# Substitutions in a nanobody directed at a DUF2190 family protein

Target, a DUF2190 family protein from Moraxellaceae: MANTTKSAIVAVTMLAMSELIGNRFVSAKGKQATADDPIFGIVPVDAKQGESVAVEILGVGIVESGGAIERGDKVGSDAQGCAVKSETGQFIALSSASGANEPVKVLLR

Starting nanobody, numbered sequentially along the chain: DVQLQESGGGLVQAGGSLRLSCAASGSFSDQSKSGWWRQAPGKEREFVARISSSGSTTLADSVKGRFTISIDSAENTLALQMNRLKPEDTAVYYCFAWGSDPYWGQGTQVTVSS

Backbone model:
Amino acid sequence: MANTTKSAIVAVTMLAMSELIGNRFVSAKGKQATADDPIFGIVPVDAKQGESVAVEILGVGIVESGGAIERGDKVGSDAQGCAVKSETGQFIALSSASGANEPVKVLLR
Amino acid sequence: DVQLQESGGGLVQAGGSLRLSCAASGSFSDQSKSGWWRQAPGKEREFVARISSSGSTTLADSVKGRFTISIDSAENTLALQMNRLKPEDTAVYYCFAWGSDPYWGQGTQVTVSS
Repeated sequence: MANTTKSAIVAVTMLAMSELIGNRFVSAKGKQATADDPIFGIVPVDAKQGESVAVEILGVGIVESGGAIERGDKVGSDAQGCAVKSETGQFIALSSASGANEPVKVLLR
Repeated sequence: DVQLQESGGGLVQAGGSLRLSCAASGSFSDQSKSGWWRQAPGKEREFVARISSSGSTTLADSVKGRFTISIDSAENTLALQMNRLKPEDTAVYYCFAWGSDPYWGQGTQVTVSS
């Protein structure tokens, strides 16, 4: 299987304001990102409400796909914080996913 | 690095059962997601089953009602119980674990004969 590794990551600590599912996008409000929220970064591990978590905000991150993505696509969040192809997406896919539930590399900036 | 080792594959007749196991160098409770994928010759890799650190499970439609995924915390193993096997289930089955970085096992062959 392909080796998928994050690189050049900058992370900041944030308080989880709700349960967070790891490897998904998080908003600046400390909640799992939705399609309407600006994305703060990727939470790399699960968190319970009230826990401090490192959130990845810059670099090449790895996020769970919510659907098919091609390398080069613009990427934003779906309703569950997963990466989806989006014409208005904040990030660029650096790898592909054939469908949902797959790791995909994204450029966080 | 998390290293993953599958076991329990083999040849079985249609209608039979197999139990796959995956051992990890790190704790499965530290992984956000763990699960099984499979790949038949000439086909794309296919999702089979996933279990979260909280115990929530998801199975592919093609295996619902026949396969069960679980974590044995005491032995730190991920298991896939496969019942009522069909020839279409023939594939290499890969253990998958994703905490910070995703990791894959080397795979174990499951062959279902009619």

All structures and outcomes described here are computed predictions, not measurements.

## S32R+K33D

In the nanobody's CDR1, S32 hydrogen-bonds to target D46. K33 forms a salt bridge with target E64 and hydrogen-bonds to N23 and the G22 backbone.

The modelled interface deteriorates sharply, leaving no reliable pose. Aspartate probably repels E64, though the bulky R32 may also contribute.

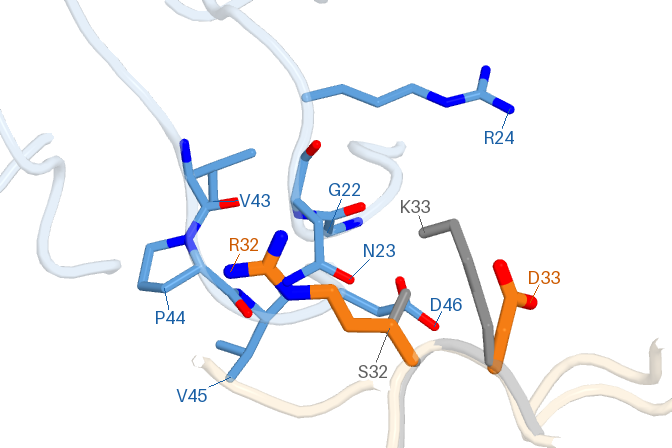
S32R+K33D near target G22, N23 and D46, with old side chains gray, new ones orange and target residues blue. Throughout, dashed lines are the polar contacts of just the one model drawn; the text follows the consensus of the predictions, so the two can differ.

## S32R+K33Q

The same serine and lysine, facing target D46 and E64, now become arginine and glutamine.

Again the modelled interface deteriorates badly, and the nanobody cannot be placed with confidence. Glutamine is neutral, so repulsion alone cannot explain both mutants. The lost positive charge or their shared R32 could.

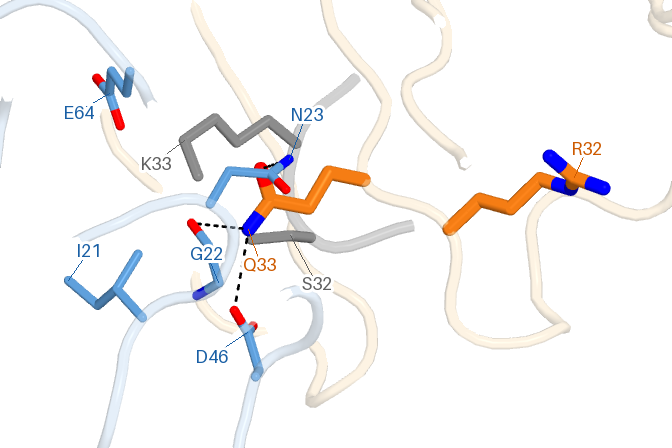
S32R+K33Q beside target G22, N23, D46 and E64.

## K33R+S100D

The lysine that pairs with target E64 becomes arginine, while CDR3 S100, which hydrogen-bonds to target K6, becomes aspartate.

The modelled interface is essentially unchanged, and the starting design remains the incumbent. R33 keeps the salt bridge and both hydrogen bonds, suggesting that either basic residue serves. D100 only grazes K6 and I62.

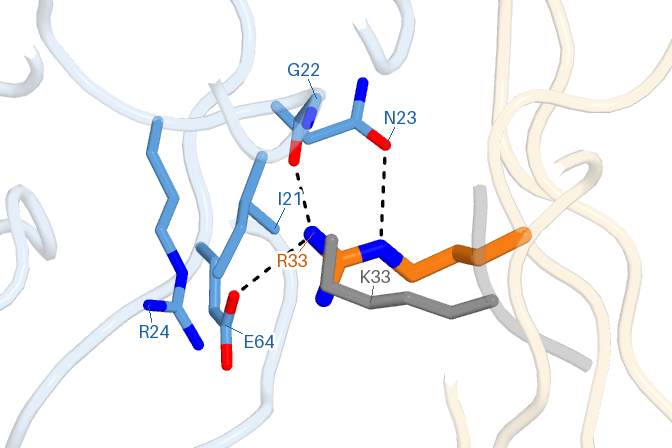
K33R among target G22, N23, R24 and E64.

## S52N+T58K

Neither S52 nor T58, both in CDR2, makes a lasting contact with the target.

The modelled interface improves, making this mutant the incumbent. K58 lies against target N101 and hydrogen-bonds to it, while N52 has no stable partner. Lysine's reach is the likelier explanation, although the substitutions are not tested separately.

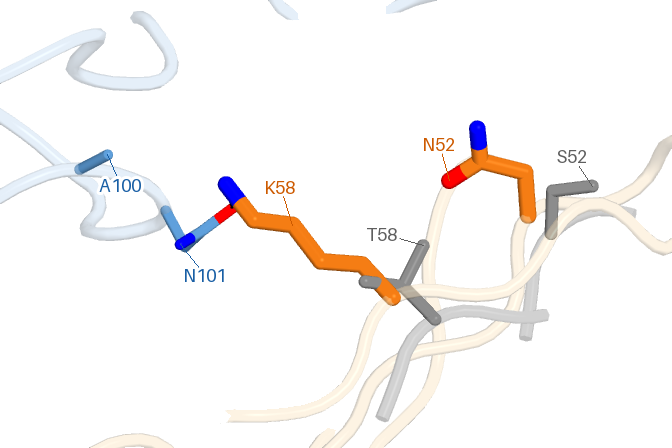
S52N+T58K with target A100 and N101.

## G99W+P102L

In CDR3, the G99 backbone hydrogen-bonds to target N23, and P102 rests against target T4, I62 and P103.

A steep deterioration follows, with no trustworthy pose for the modelled interface. Glycine allows unusual backbone angles and proline restricts them, so replacing both with larger residues may reshape or crowd the loop.

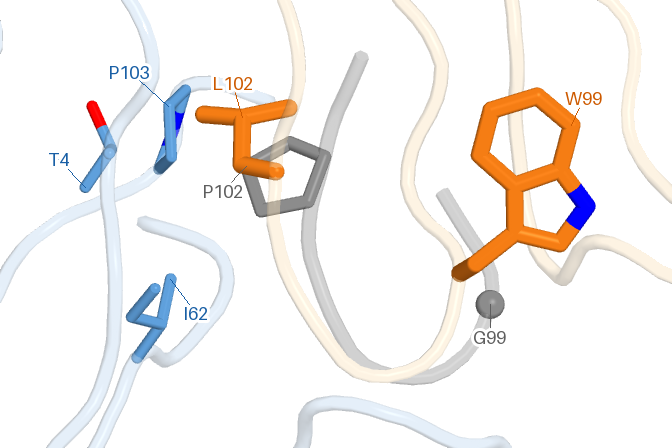
G99W+P102L near target T4, I62 and P103.

## S53D+Y103R

S53 in CDR2 hydrogen-bonds to target D46, and Y103 in CDR3 leans on target N3.

The modelled interface deteriorates. D53 puts a negative charge beside D46, a plausible source of repulsion, and R103 finds no lasting partner. Hydrogen bonds around D46 rearrange, and the nanobody's R50 loses its salt bridge with target E64.

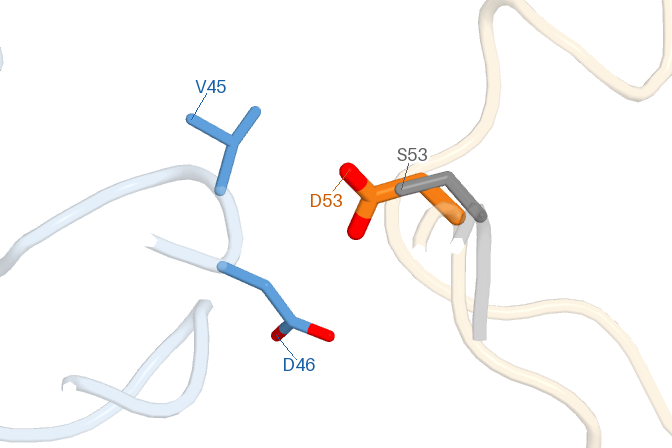
S53D next to target V45 and D46.

## W98K+P102F

CDR3 W98 lies across target N23, I62, V63, E64 and P103. P102 shares I62 and P103 with it and also meets T4.

Here the modelled interface deteriorates severely, and its pose is uncertain. Lysine is probably a poor replacement for a broad ring on this partly nonpolar surface, and F102 may add crowding.

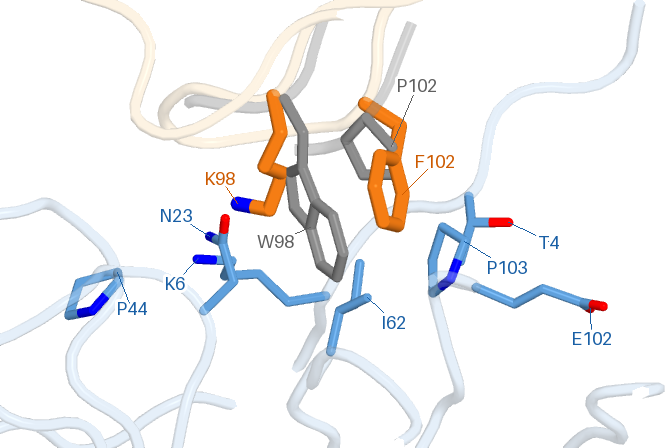
W98K+P102F with target T4, N23, I62 and P103.

## S32D+Y103R

In the incumbent, S32 hydrogen-bonds to target D46 and the G22 backbone, while Y103 touches target N3.

The deterioration of the modelled interface is large, with no dependable pose. Y103R also appears in the milder S53D mutant, which casts suspicion on D32 near the acidic D46. Since the R32 mutants also fare badly, this position may need a small, neutral residue.

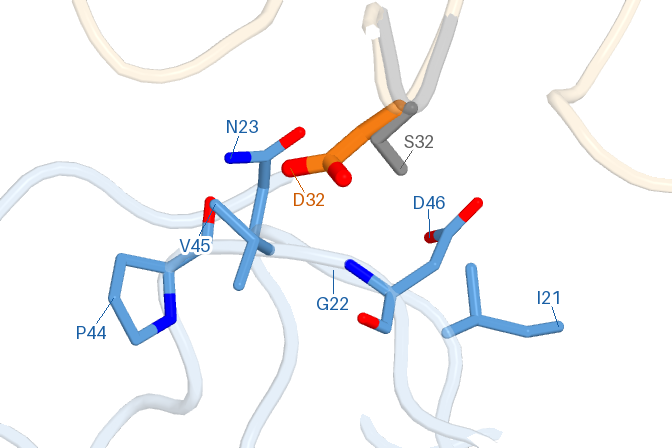
S32D near target G22, N23 and D46.

## K33R+P102A

K33 engages target G22, N23 and E64, and P102 sits against target T4, I62 and P103.

This time the modelled interface improves, and the mutant becomes the incumbent. The pose shifts. R33 retains G22 and E64, and A102 retains only P103. Target D46 trades its hydrogen bonds with the nanobody's S32 and S53 for one with N52. S32 takes over the bond to target N23, while R50 loses E64.

K33R changed little alongside S100D, so the smaller, more flexible alanine may be what lets the nanobody resettle, though it is never tested alone.

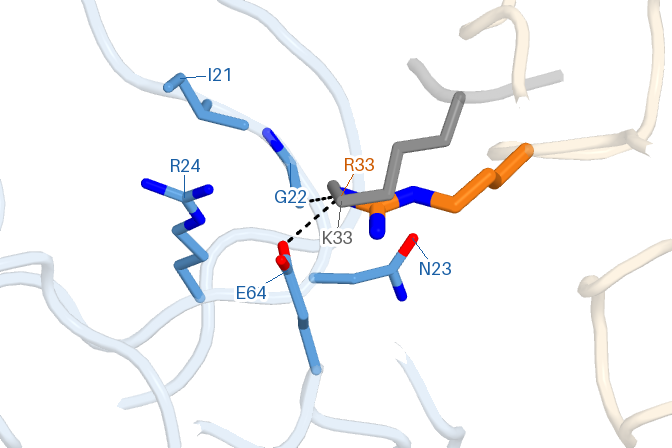
K33R with target G22, N23, R24 and E64.

## S54Y+G99F

In the shifted pose, CDR2 S54 hydrogen-bonds to target D46, and G99 just brushes target I62.

The modelled interface deteriorates markedly. Y54 loses the hydrogen bond and scarcely reaches D46, while F99 gains nothing at I62. As with G99W, a ring at position 99 may disturb the loop.

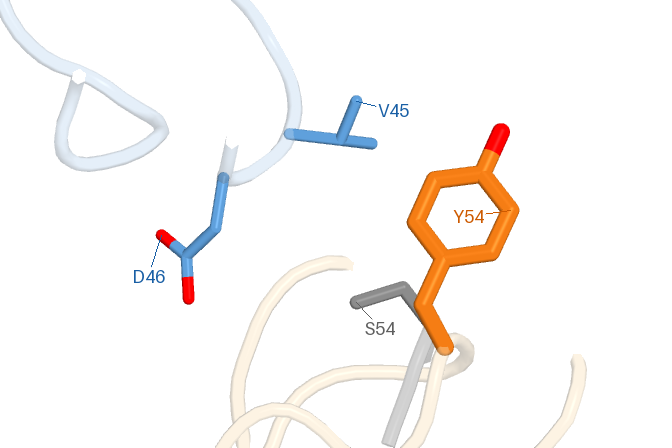
S54Y beside target V45 and D46.

## W98L+D101N

W98 now covers target N23, I62, E64, E102 and P103, and CDR3 D101 forms a salt bridge with target K105.

With this pair, the modelled interface deteriorates greatly. L98 no longer reaches E64 or E102, the neutral N101 in the nanobody loses the bridge, and A102 moves from target P103 to T4. Reduced coverage and lost charge pairing probably both matter.

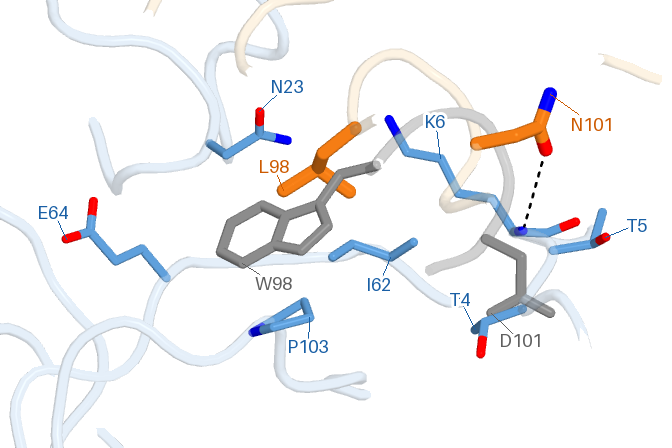
W98L+D101N near target T4, N23, I62, E64 and P103.

## K58G+W98V

K58 hydrogen-bonds to target N101, close to the like-charged R24, and W98 spans the patch around target I62 and P103.

The modelled interface deteriorates, though less drastically. G58 has no stable contact, and V98 keeps only I62 and P103, so lost reach is the likely cause. Valine covers less than leucine yet this mutant fares better, hinting that D101N carries part of the previous penalty.

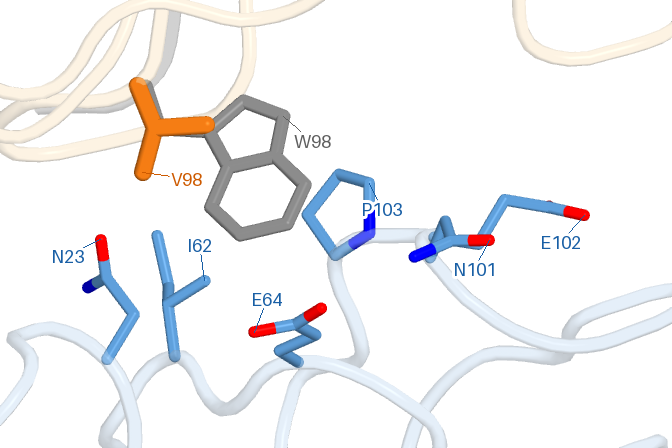
W98V facing target N23, I62, E64 and P103.

## S54H+W98K

These substitutions replace the serine bonded to target D46 and the tryptophan lying over target I62 and P103.

No credible pose emerges, and the modelled interface deteriorates heavily. Both W98K mutants behave this way, consistent with a need for nonpolar bulk, although histidine may also be too large at position 54.

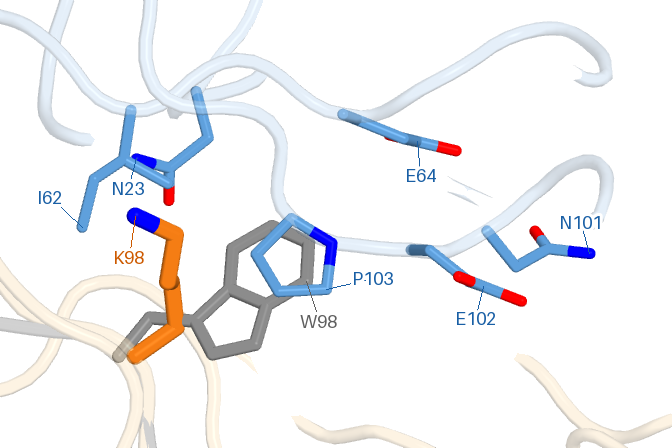
W98K with target N23, I62, E64 and P103.

## D101L+A102P

D101 pairs with target K105, and A102, here returned to proline, touches target P103.

The result is a substantial deterioration of the modelled interface. L101 rests against target K6 with no salt bridge, P102 regains T4, and W98 slips from target E102 toward V63. The lost charge would fit the D101N mutant too, but proline may also undo the loop's rearrangement.

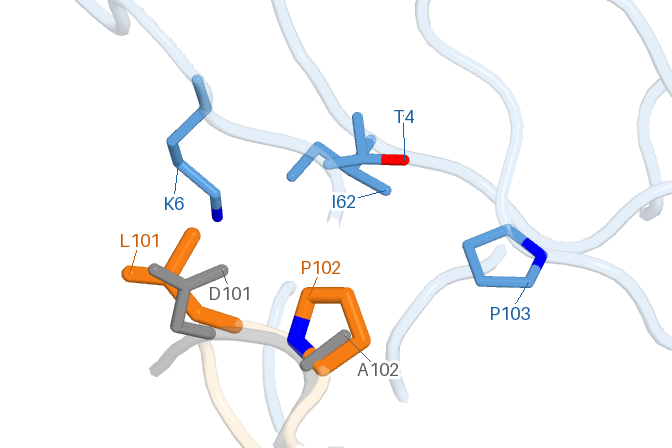
D101L+A102P near target T4, K6, I62 and P103.

## R33S+S100G

R33 holds target E64 and the G22 backbone, whereas S100 only skims target T5 and I62.

The modelled interface deteriorates so far that its pose is unresolved. Glycine may loosen CDR3, but every mutant lacking a positive charge at position 33 fares this way, which points to the salt bridge.

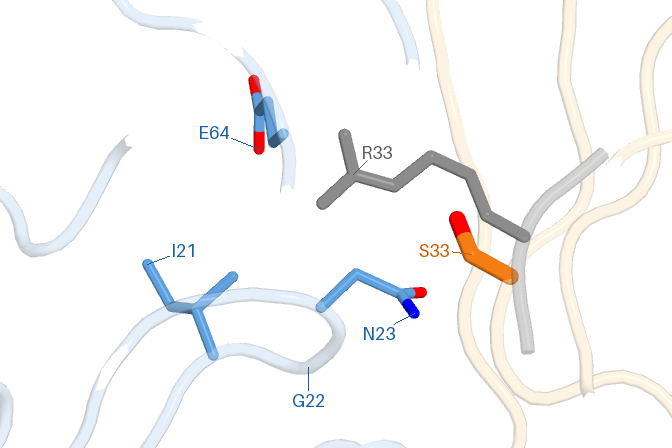
R33S beside target G22, N23 and E64.

## S56R+S100D

Both serines are peripheral: S56 in CDR2 hardly meets target D46, and S100 lightly touches target T5 and I62.

The modelled interface improves, and this mutant replaces the incumbent. R56 forms a salt bridge with target E19 and lies along I21, using both its charged tip and its aliphatic stem. D100 merely grazes I62, so arginine is the likelier contributor, though it is not isolated.

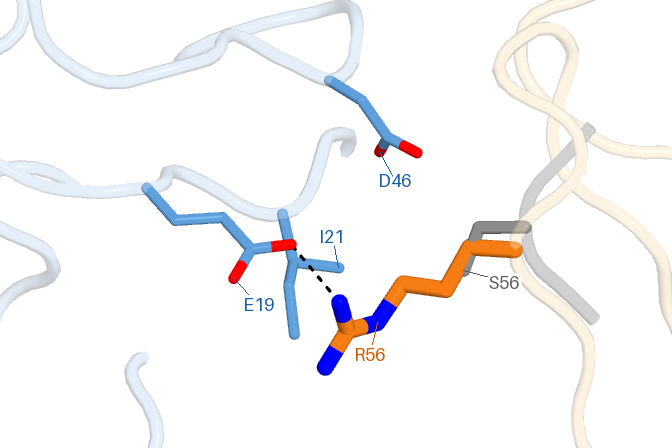
S56R with target E19, I21 and D46.

## What the target asks of a binder

The best design carries K33R+S52N+S56R+T58K+S100D+P102A. Its modelled interface is confidently placed and greatly improved over the start.

Its sequence: DVQLQESGGGLVQAGGSLRLSCAASGSFSDQSRSGWWRQAPGKEREFVARINSSGRTKLADSVKGRFTISIDSAENTLALQMNRLKPEDTAVYYCFAWGDDAYWGQGTQVTVSS

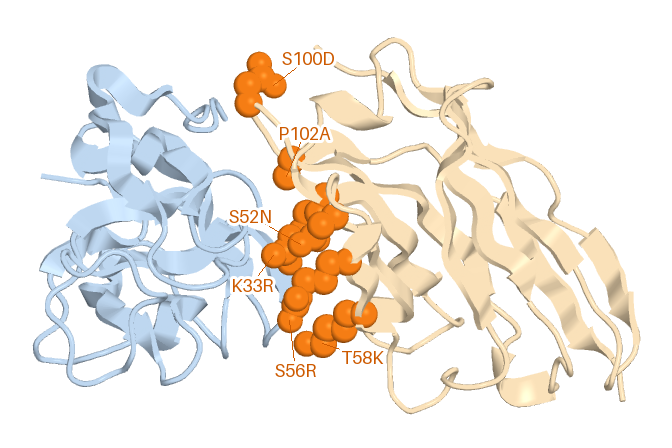
The final complex, with the target pale blue, the nanobody pale orange and side chains that differ from the start as orange spheres.

Although paired substitutions leave individual contributions uncertain, the predictions favor a basic residue at nanobody position 33 for target E64 and G22, tryptophan at 98 over target I62 and P103, and aspartate at 101 for target K105. In CDR2 they favor neutral hydrogen-bond donors at 52 and 54 for target D46, and long basic side chains at 56 and 58 reaching target E19 and N101. Framework W37 and F47 also lie against that asparagine.

Small residues appear to suit nanobody positions 32, 99 and 102, while 100 accepts serine or aspartate. The predictions argue against acids near target D46, rings at nanobody positions 54 or 99, shrinking or charging W98, and removing the charge at 33 or 101.